# Cytidine deaminase and a nanobody paratope: the chemistry of an interface

## The target and its site

The target was a cytidine deaminase from Bacteroidota, a member of the enzyme family that converts cytidine to uridine. The sequence may be one domain of the protein.

Target sequence: MKREIKFFNEIFENLTPKTQEIIEIAKSSMEKAYAPYSKFKVGAAVLLENGEIITGNNQENAAYPSGLCAERVAVFSAKALYPEDKILKIAIFTNREKDDSAVAPCGACRQSILEYEVQQNQPIEIIFQGEKNKFIRVESTGDLLPFYFDSSRLI

The binder was a nanobody, a single-domain antibody, that faced a site built from several segments. One helix supplied P17, K18, E21 and I25, with T16 just before it. Strands supplied L47, G51, E52, L88, K89 and E125, and the loop residues E49 and N50 lay between two of them. The surface thus mixed greasy patches with lysines and acids. Every structure and every binding effect described here was computed, and none was measured.

Starting nanobody: QVQLQESGGGLVQAGSSLRLACAATGSFFIINGMGWYRQAPGKQRGMVAIIFSDGETYYADSVKGRFTISRDNAKNTVYLQMNSLKPEDTATYYCHASVPLSPDSPHDLEHYWGQGTQVTVSS

Co-folded model of the target and the binder:
Amino acid sequence: MKREIKFFNEIFENLTPKTQEIIEIAKSSMEKAYAPYSKFKVGAAVLLENGEIITGNNQENAAYPSGLCAERVAVFSAKALYPEDKILKIAIFTNREKDDSAVAPCGACRQSILEYEVQQNQPIEIIFQGEKNKFIRVESTGDLLPFYFDSSRLI
Amino acid sequence: QVQLQESGGGLVQAGSSLRLACAATGSFFIINGMGWYRQAPGKQRGMVAIIFSDGETYYADSVKGRFTISRDNAKNTVYLQMNSLKPEDTATYYCHASVPLSPDSPHDLEHYWGQGTQVTVSS
């Protein structure tokens, strides 16, 4: 048996209006990131089932392990504010693009997002930058992290 | 100031269909999203189906393929077509709407709930 990883590579104009909206909000959040050490700014926008959009941006720290990525700022904030509402979509936007490669979320952020996908039993769609003016869309965290740690390993 | 009026609940046998409706009235520029939640006795309220203003929909896994949400923008009404009903679908069904405070603050949302309509599915 084999498992296929599914993703879509789409221009901005072909995304749904809601997806376009949260990408723009992620971009606006990115502009406010605290990134004095790397100058690499990331914004994230989380769409909840109640329609709320919660943002995050990376917060760097001179003691590097004390910083936090945009995605985790956004998802932790969303769940702190609305613990009973499922996460539907996450858009991620950065100030640095590569013409021939995606700027995907890091492994720690993938694991952090997956926690909520498993807990809520509802796929989380993730949208991030690909090539210039293109976006990669995955319908589930499982397409970014096909083998993962979850609560079933703790019993 | 938005009021949500639910209708269409009732008592039916397993395998039957029902159609819920929720009409939004009052003062609003646009409704960002509308949806249905349900709560059985002793359970937490949970999402059943939602539809956003652009027509994008989401469903709870337990109702996928059986329930269909749709929206009539002219009537500001959301519908839930519930087919192949099971006893596990028995709950109070609540309509929810998210509405921007003003055209200038499209992401500052207010949340409105209906009073609930009972759906009971007998074996």

Numbering is sequential along each chain. In the starting model, CDR2 covered T16 to K18, L88 and K89, while CDR3 lay along N50 to E52 and reached I25. Each mutant was compared with the best design so far, the incumbent.

## CDR1 and CDR3 beside the N50–E52 strand

The first mutant was G33V+L109Q. In the binder, G33 in CDR1 had no steady target contact, and L109 in CDR3 packed against target G51 and E52. The mutant was predicted to improve binding by a large margin, and both swaps were carried forward. V33 now lightly touched E49, N50 and G51, while Q109 kept its predecessor's contacts. Added apolar surface at position 33 may have helped, but the swaps were not separated.

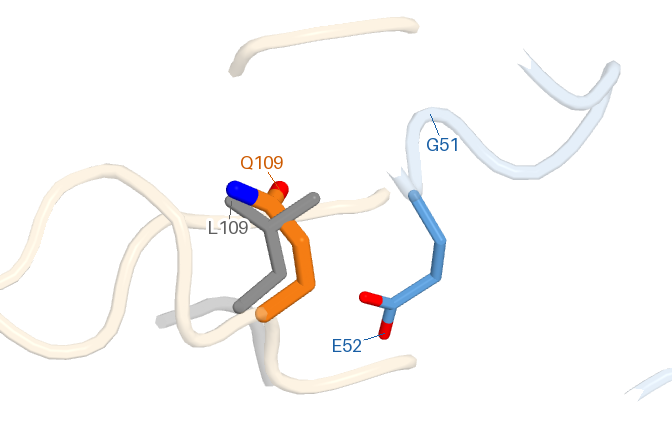
L109Q beside target G51 and E52, with the old side chain in gray, the new one in orange and the target's residues in blue. These views use one predicted model apiece and draw its polar contacts as dashes; some don't hold up in repeat predictions, and the text doesn't count them.

## CDR2 across K18, L88 and K89

The next mutant was I50L+E56L+Q109Y. I50 packed on E49, E56 hydrogen-bonded to T16 and formed a salt bridge with K89, and Q109 lay against G51 and E52. The modelled interface deteriorated severely, and the incumbent stood. The complex was not placed with confidence, so no new contacts could be read. Leucine cannot replace the charge of E56, which probably contributed.

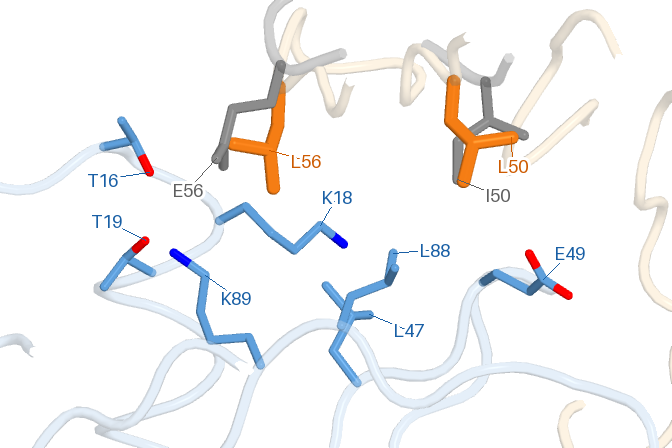
I50L and E56L, with target T16, K18, T19, L47, E49, L88 and K89.

D54Y+H107Y followed. D54 packed on P17 and hydrogen-bonded to the backbone of K18; H107 packed on I25. This mutant ranked lower than the incumbent, which was retained. Y54 kept P17 but not the hydrogen bond, and Y107 made only light contacts with I25, E52, I53 and T55. The lost polar contact at K18 is a likely reason.

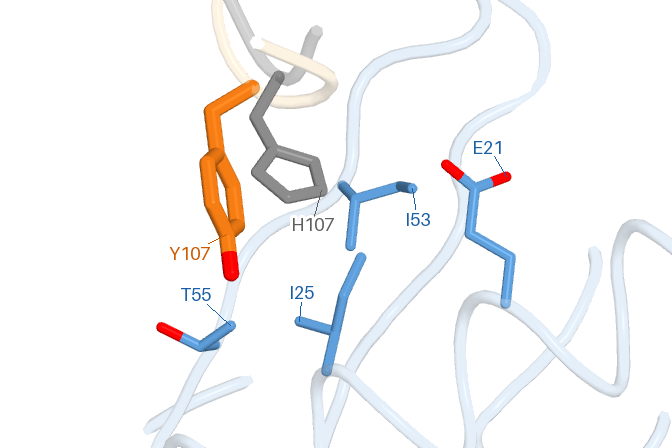
H107Y, with target E21, I25, I53 and T55.

I50L+D54I+Y59H altered the E49 packing of I50, the P17 and K18 contacts of D54, and a slight touch by Y59 on Q122. It underperformed the incumbent in silico by a wide margin and was dropped. The model gave no reliable placement. Isoleucine has no polar group with which to replace D54's hydrogen bond, a plausible part of the loss.

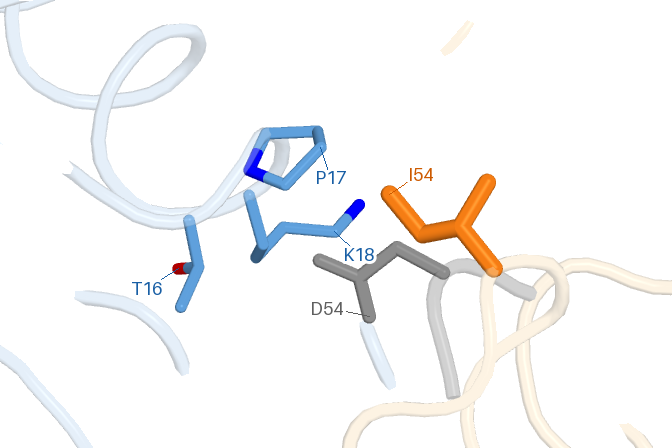
D54I, with target T16, P17 and K18.

F52Y+E56Q paired two central CDR2 positions: F52 packed on K18, L47 and L88, and E56 bonded to T16 and K89. Predicted binding was strongly impaired, so neither swap was kept. The pose was again too uncertain to read. Glutamine is close to glutamate in size but neutral, so losing the salt bridge with K89 may have mattered.

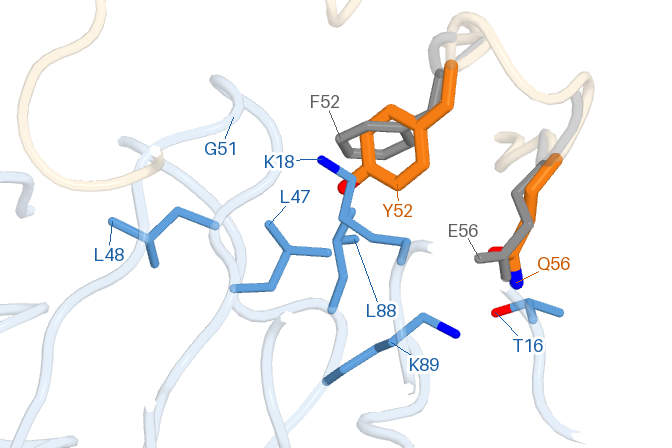
F52Y and E56Q, laid onto the incumbent's pose, with target T16, K18, L47, L48, G51, L88 and K89.

## CDR3 and CDR1 over N50, G51 and E52

Y59T+Q109D came next, with Y59 brushing Q122 and Q109 packed on G51 and E52. The mutant ranked lower, and the incumbent stayed in place. T59 touched Q122 as lightly as before, whereas D109 sat close to E52, an acid facing an acid. Charge repulsion there is the likeliest explanation.

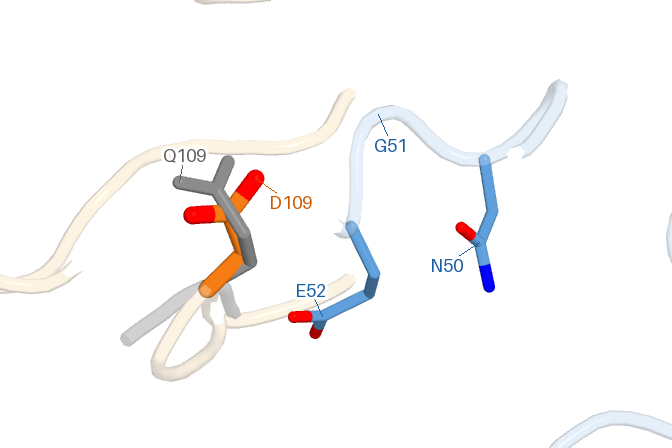
Q109D, with target N50, G51 and E52.

In V33Q+S98I, V33 made light contact with E49, N50 and G51, and S98 hydrogen-bonded to the backbone of N50. The modelled interface deteriorated badly, and both swaps were rejected. Q33 gained a hydrogen bond to the backbone of E49 and I98 packed on N50, but N32 lost its hydrogen bonds to K18 and G51, and H96 no longer packed on N50. Those losses may have weighed, though the contacts do not account for so large a fall.

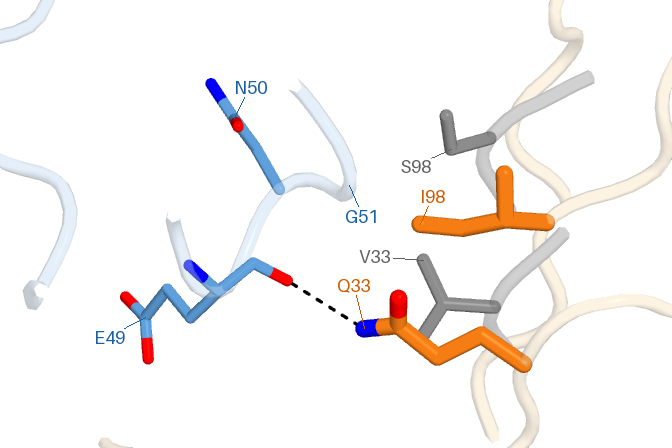
V33Q and S98I, with target E49, N50 and G51.

N32D+V33L changed neighbouring CDR1 residues: N32 hydrogen-bonded to K18 and to the backbone of G51, and V33 lightly touched the strand. The mutant was predicted to bind about as well as the incumbent, which was kept. D32 formed a salt bridge with K18 but also sat near the acid E21, while L33 packed on N50. Attraction and repulsion may have roughly cancelled.

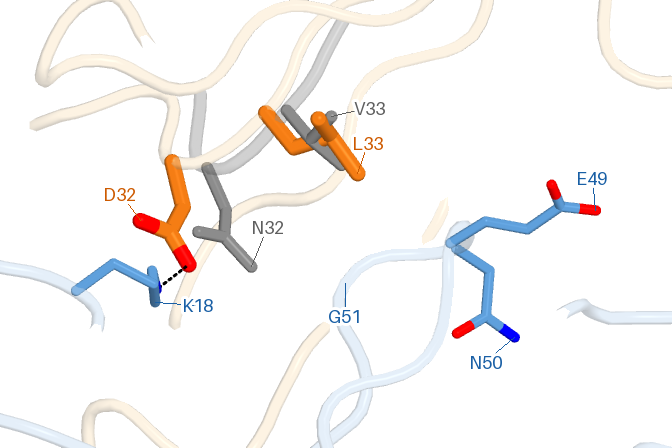
N32D and V33L, with target K18, E49, N50 and G51.

## CDR2 and the tip of CDR3

V33P+E56R+Y58L touched three places: V33 beside the strand, E56 at T16 and K89, and Y58 packed on L88. It ranked far lower, leaving the incumbent unchanged. No trustworthy pose emerged. Arginine at position 56 would bring positive charge towards K89, so repulsion may have replaced attraction.

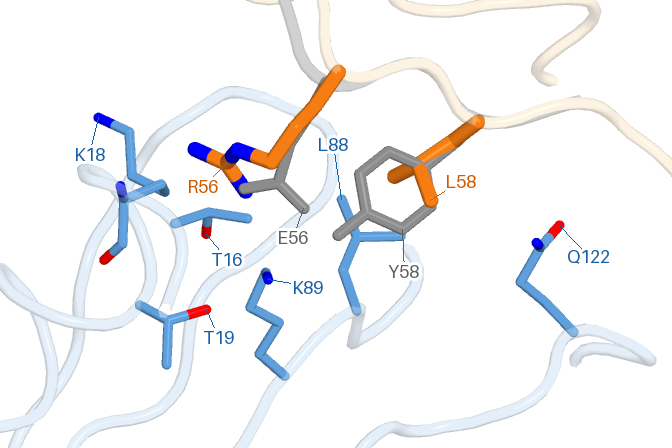
E56R and Y58L, laid onto the incumbent's pose, with target T16, K18, T19, L88, K89 and Q122.

S53D+H107R joined a CDR2 residue without steady target contact to a CDR3 residue packed on I25. The mutant outperformed the incumbent in silico, and both swaps were carried forward. D53 formed a salt bridge with K18; R107 still packed on I25 and added a hydrogen bond to the backbone of I53. The new opposite-charge pair probably helped, although the swaps were tested only together.

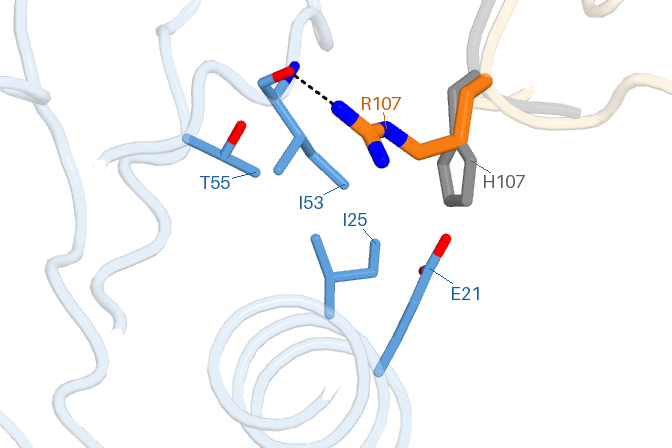
H107R, with target E21, I25, I53 and T55.

D54M+E56Q+Y58V changed D54 at P17 and K18, E56 at T16 and K89, and Y58 on L88. Binding was predicted to be greatly impaired, and the incumbent held. Its contacts could not be read with confidence. Two acids near lysines had become neutral, which probably weakened the charge match.

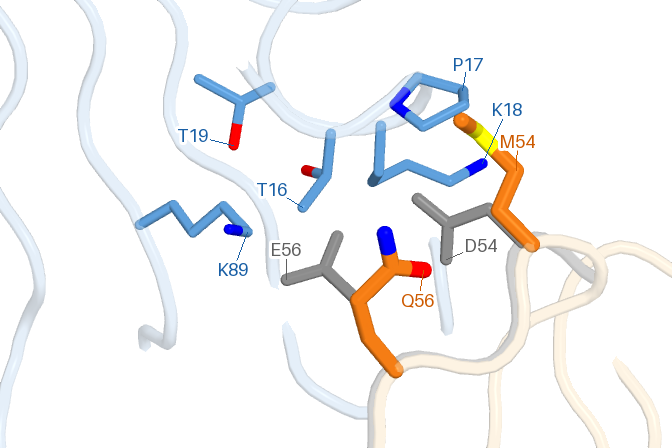
D54M and E56Q, laid onto the incumbent's pose, with target T16, P17, K18, T19 and K89.

## From CDR1 to the base of CDR3

N32D+Y59H+H111P involved N32 at K18 and G51, Y59 near Q122, and H111, which packed on N50 and E52 and hydrogen-bonded to E52. In silico the mutant fell far behind the incumbent and was discarded. D32 formed a salt bridge with K18 and the backbone of H59 hydrogen-bonded to Q122, but P111 had no steady contact and D53 lost its salt bridge. Proline's inability to replace the H111 hydrogen bond is a likely factor.

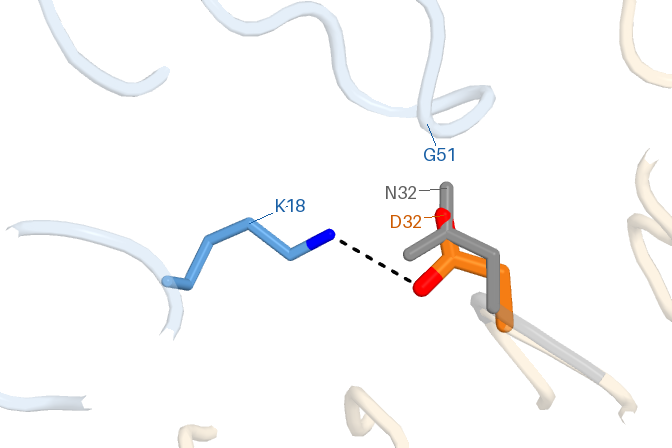
N32D, with target K18 and G51.

S98A+Q109L+E110S combined S98, hydrogen-bonded to the backbone of N50, with Q109, packed on E52, and E110, which had no steady contact. The mutant was predicted to improve binding, and all three swaps joined the incumbent. A98 only grazed N50, L109 packed on G51 and E52, and S110 remained free of contact. Hydrogen bonds from N32 and R107 disappeared, so the contacts explain the gain poorly; the broader packing of L109 may be part of it.

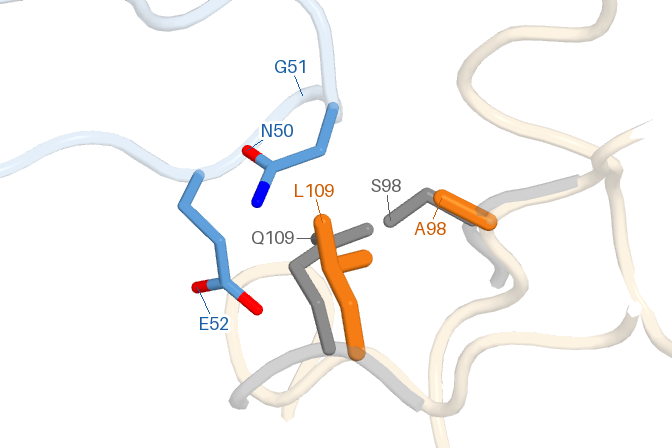
S98A and Q109L, with target N50, G51 and E52.

## Around the K18 and K89 lysines

D54L+E56L+R107Y replaced D54 at P17 and K18, E56 at T16 and K89, and R107 on I25. The modelled interface deteriorated sharply, and the incumbent was retained. The placement was too uncertain for contacts to be assigned. Leucine could supply neither acid's charge, a probable contributor.

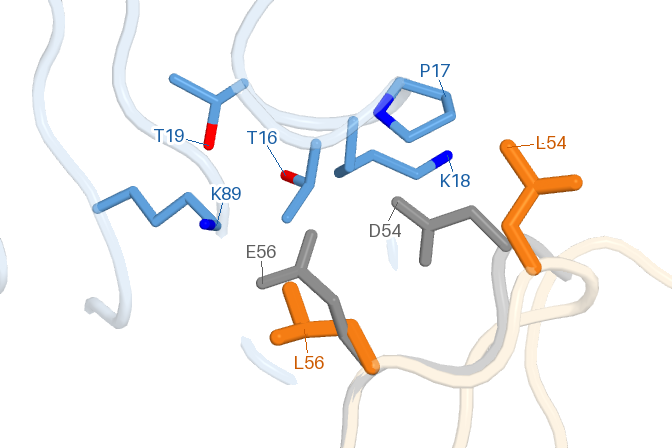
D54L and E56L, laid onto the incumbent's pose, with target T16, P17, K18, T19 and K89.

F52Y+Y58W altered two aromatic residues: F52 on K18, L47 and L88, and Y58 on L88. The mutant ranked far lower and was not adopted. Y52 nevertheless kept its packing and gained a hydrogen bond to the backbone of L48, while W58 packed on both L88 and K89. The visible contacts do not explain this result.

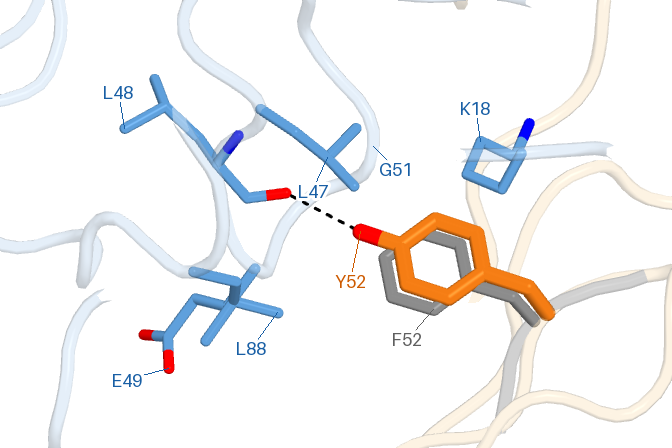
F52Y, with target K18, L47, L48, E49, G51 and L88.

D54Y+R107T affected D54, at P17 and the backbone of K18, and R107, on I25. Predicted binding was impaired, though less drastically than in the previous mutant, and the incumbent stood. Y54 kept only P17, T107 made light contacts with E21, I25 and E52, and D53 lost its salt bridge with K18. Weaker polar contact with K18 probably contributed.

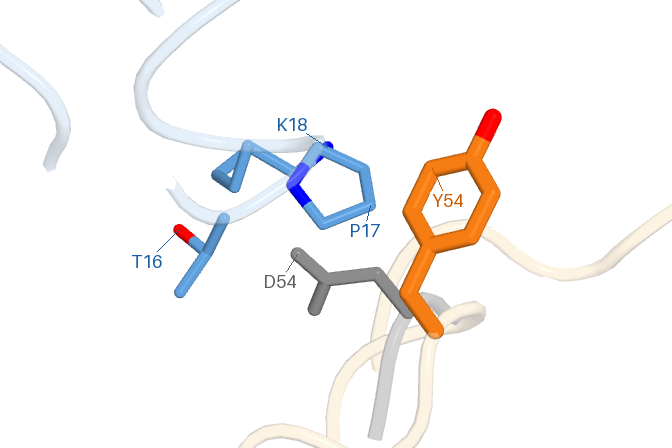
D54Y, with target T16, P17 and K18.

D53W+H111M changed D53, paired with K18, and H111, which packed on N50 and E52 and hydrogen-bonded to E52. The mutant underperformed by a wide margin in silico, so both swaps were refused. W53 packed on P17 and M111 on N50 alone. Neither could restore the polar contact it replaced, a reasonable explanation for some of the loss.

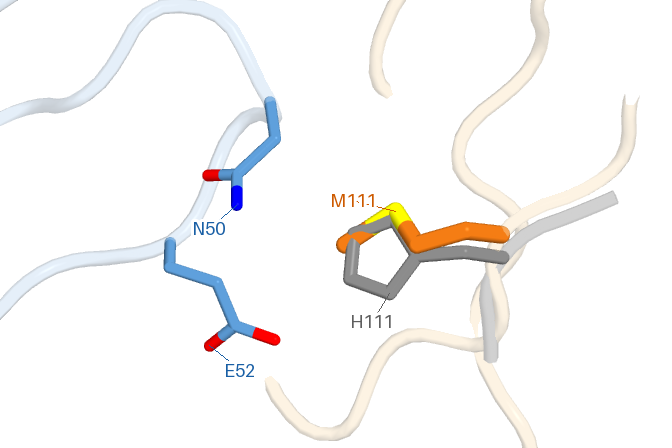
H111M, with target N50 and E52.

D53T+E56I changed D53 at K18 and E56 at T16 and K89. It was predicted to impair binding severely, and the incumbent was left as it was. T53 made no steady contact, and I56 retained only packing on T16. Losing both salt bridges is the likely cause.

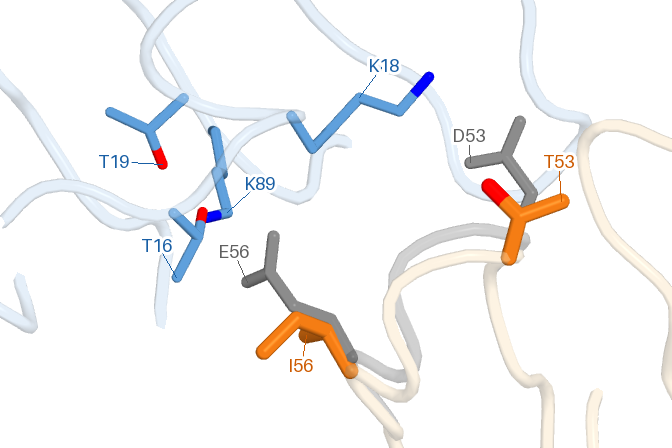
D53T and E56I, with target T16, K18, T19 and K89.

The incumbent at this point was the overall best, and it ranked far higher than the starting nanobody. It carried G33V, S53D, S98A, H107R and E110S; position 109 had returned to leucine.

Final nanobody: QVQLQESGGGLVQAGSSLRLACAATGSFFIINVMGWYRQAPGKQRGMVAIIFDDGETYYADSVKGRFTISRDNAKNTVYLQMNSLKPEDTATYYCHAAVPLSPDSPRDLSHYWGQGTQVTVSS

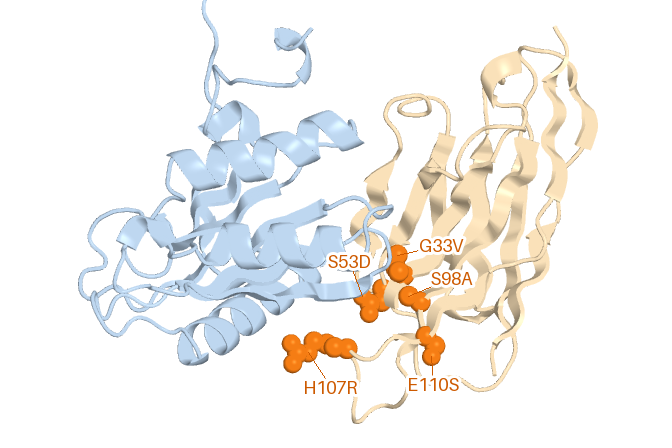
The whole final complex, with the target in pale blue, the binder in pale orange and the side chains that differ from the start as orange spheres.

## What this target wants from a binder

The predictions favored acids in CDR2 opposite the target's lysines: D53 and D54 at K18, and E56 at K89 and T16. Every mutant that replaced D54 or E56 ranked lower, as did both that replaced D53 once it was in place. Those swaps always had companions, so their separate costs remain unknown.

Between these acids, the favored surface was aromatic, with F52 and Y58 over L88. Even tyrosine at 52 and tryptophan at 58 appeared only in mutants that fell far behind. I50 suited E49, and its swap to leucine never appeared in an improved mutant.

In CDR3, H111 was best left to meet N50 and E52. Position 109 tolerated leucine or glutamine, but the predictions disfavored aspartate beside E52. Arginine at 107 belonged to an improved mutant, while tyrosine and threonine there came only with losses. In CDR1, position 33 accepted a modest apolar side chain; glutamine and proline appeared only in much weaker mutants.

The predictions therefore favor keeping the CDR2 acids and aromatics, avoiding new acids near E52, and testing single swaps where the evidence is still tangled.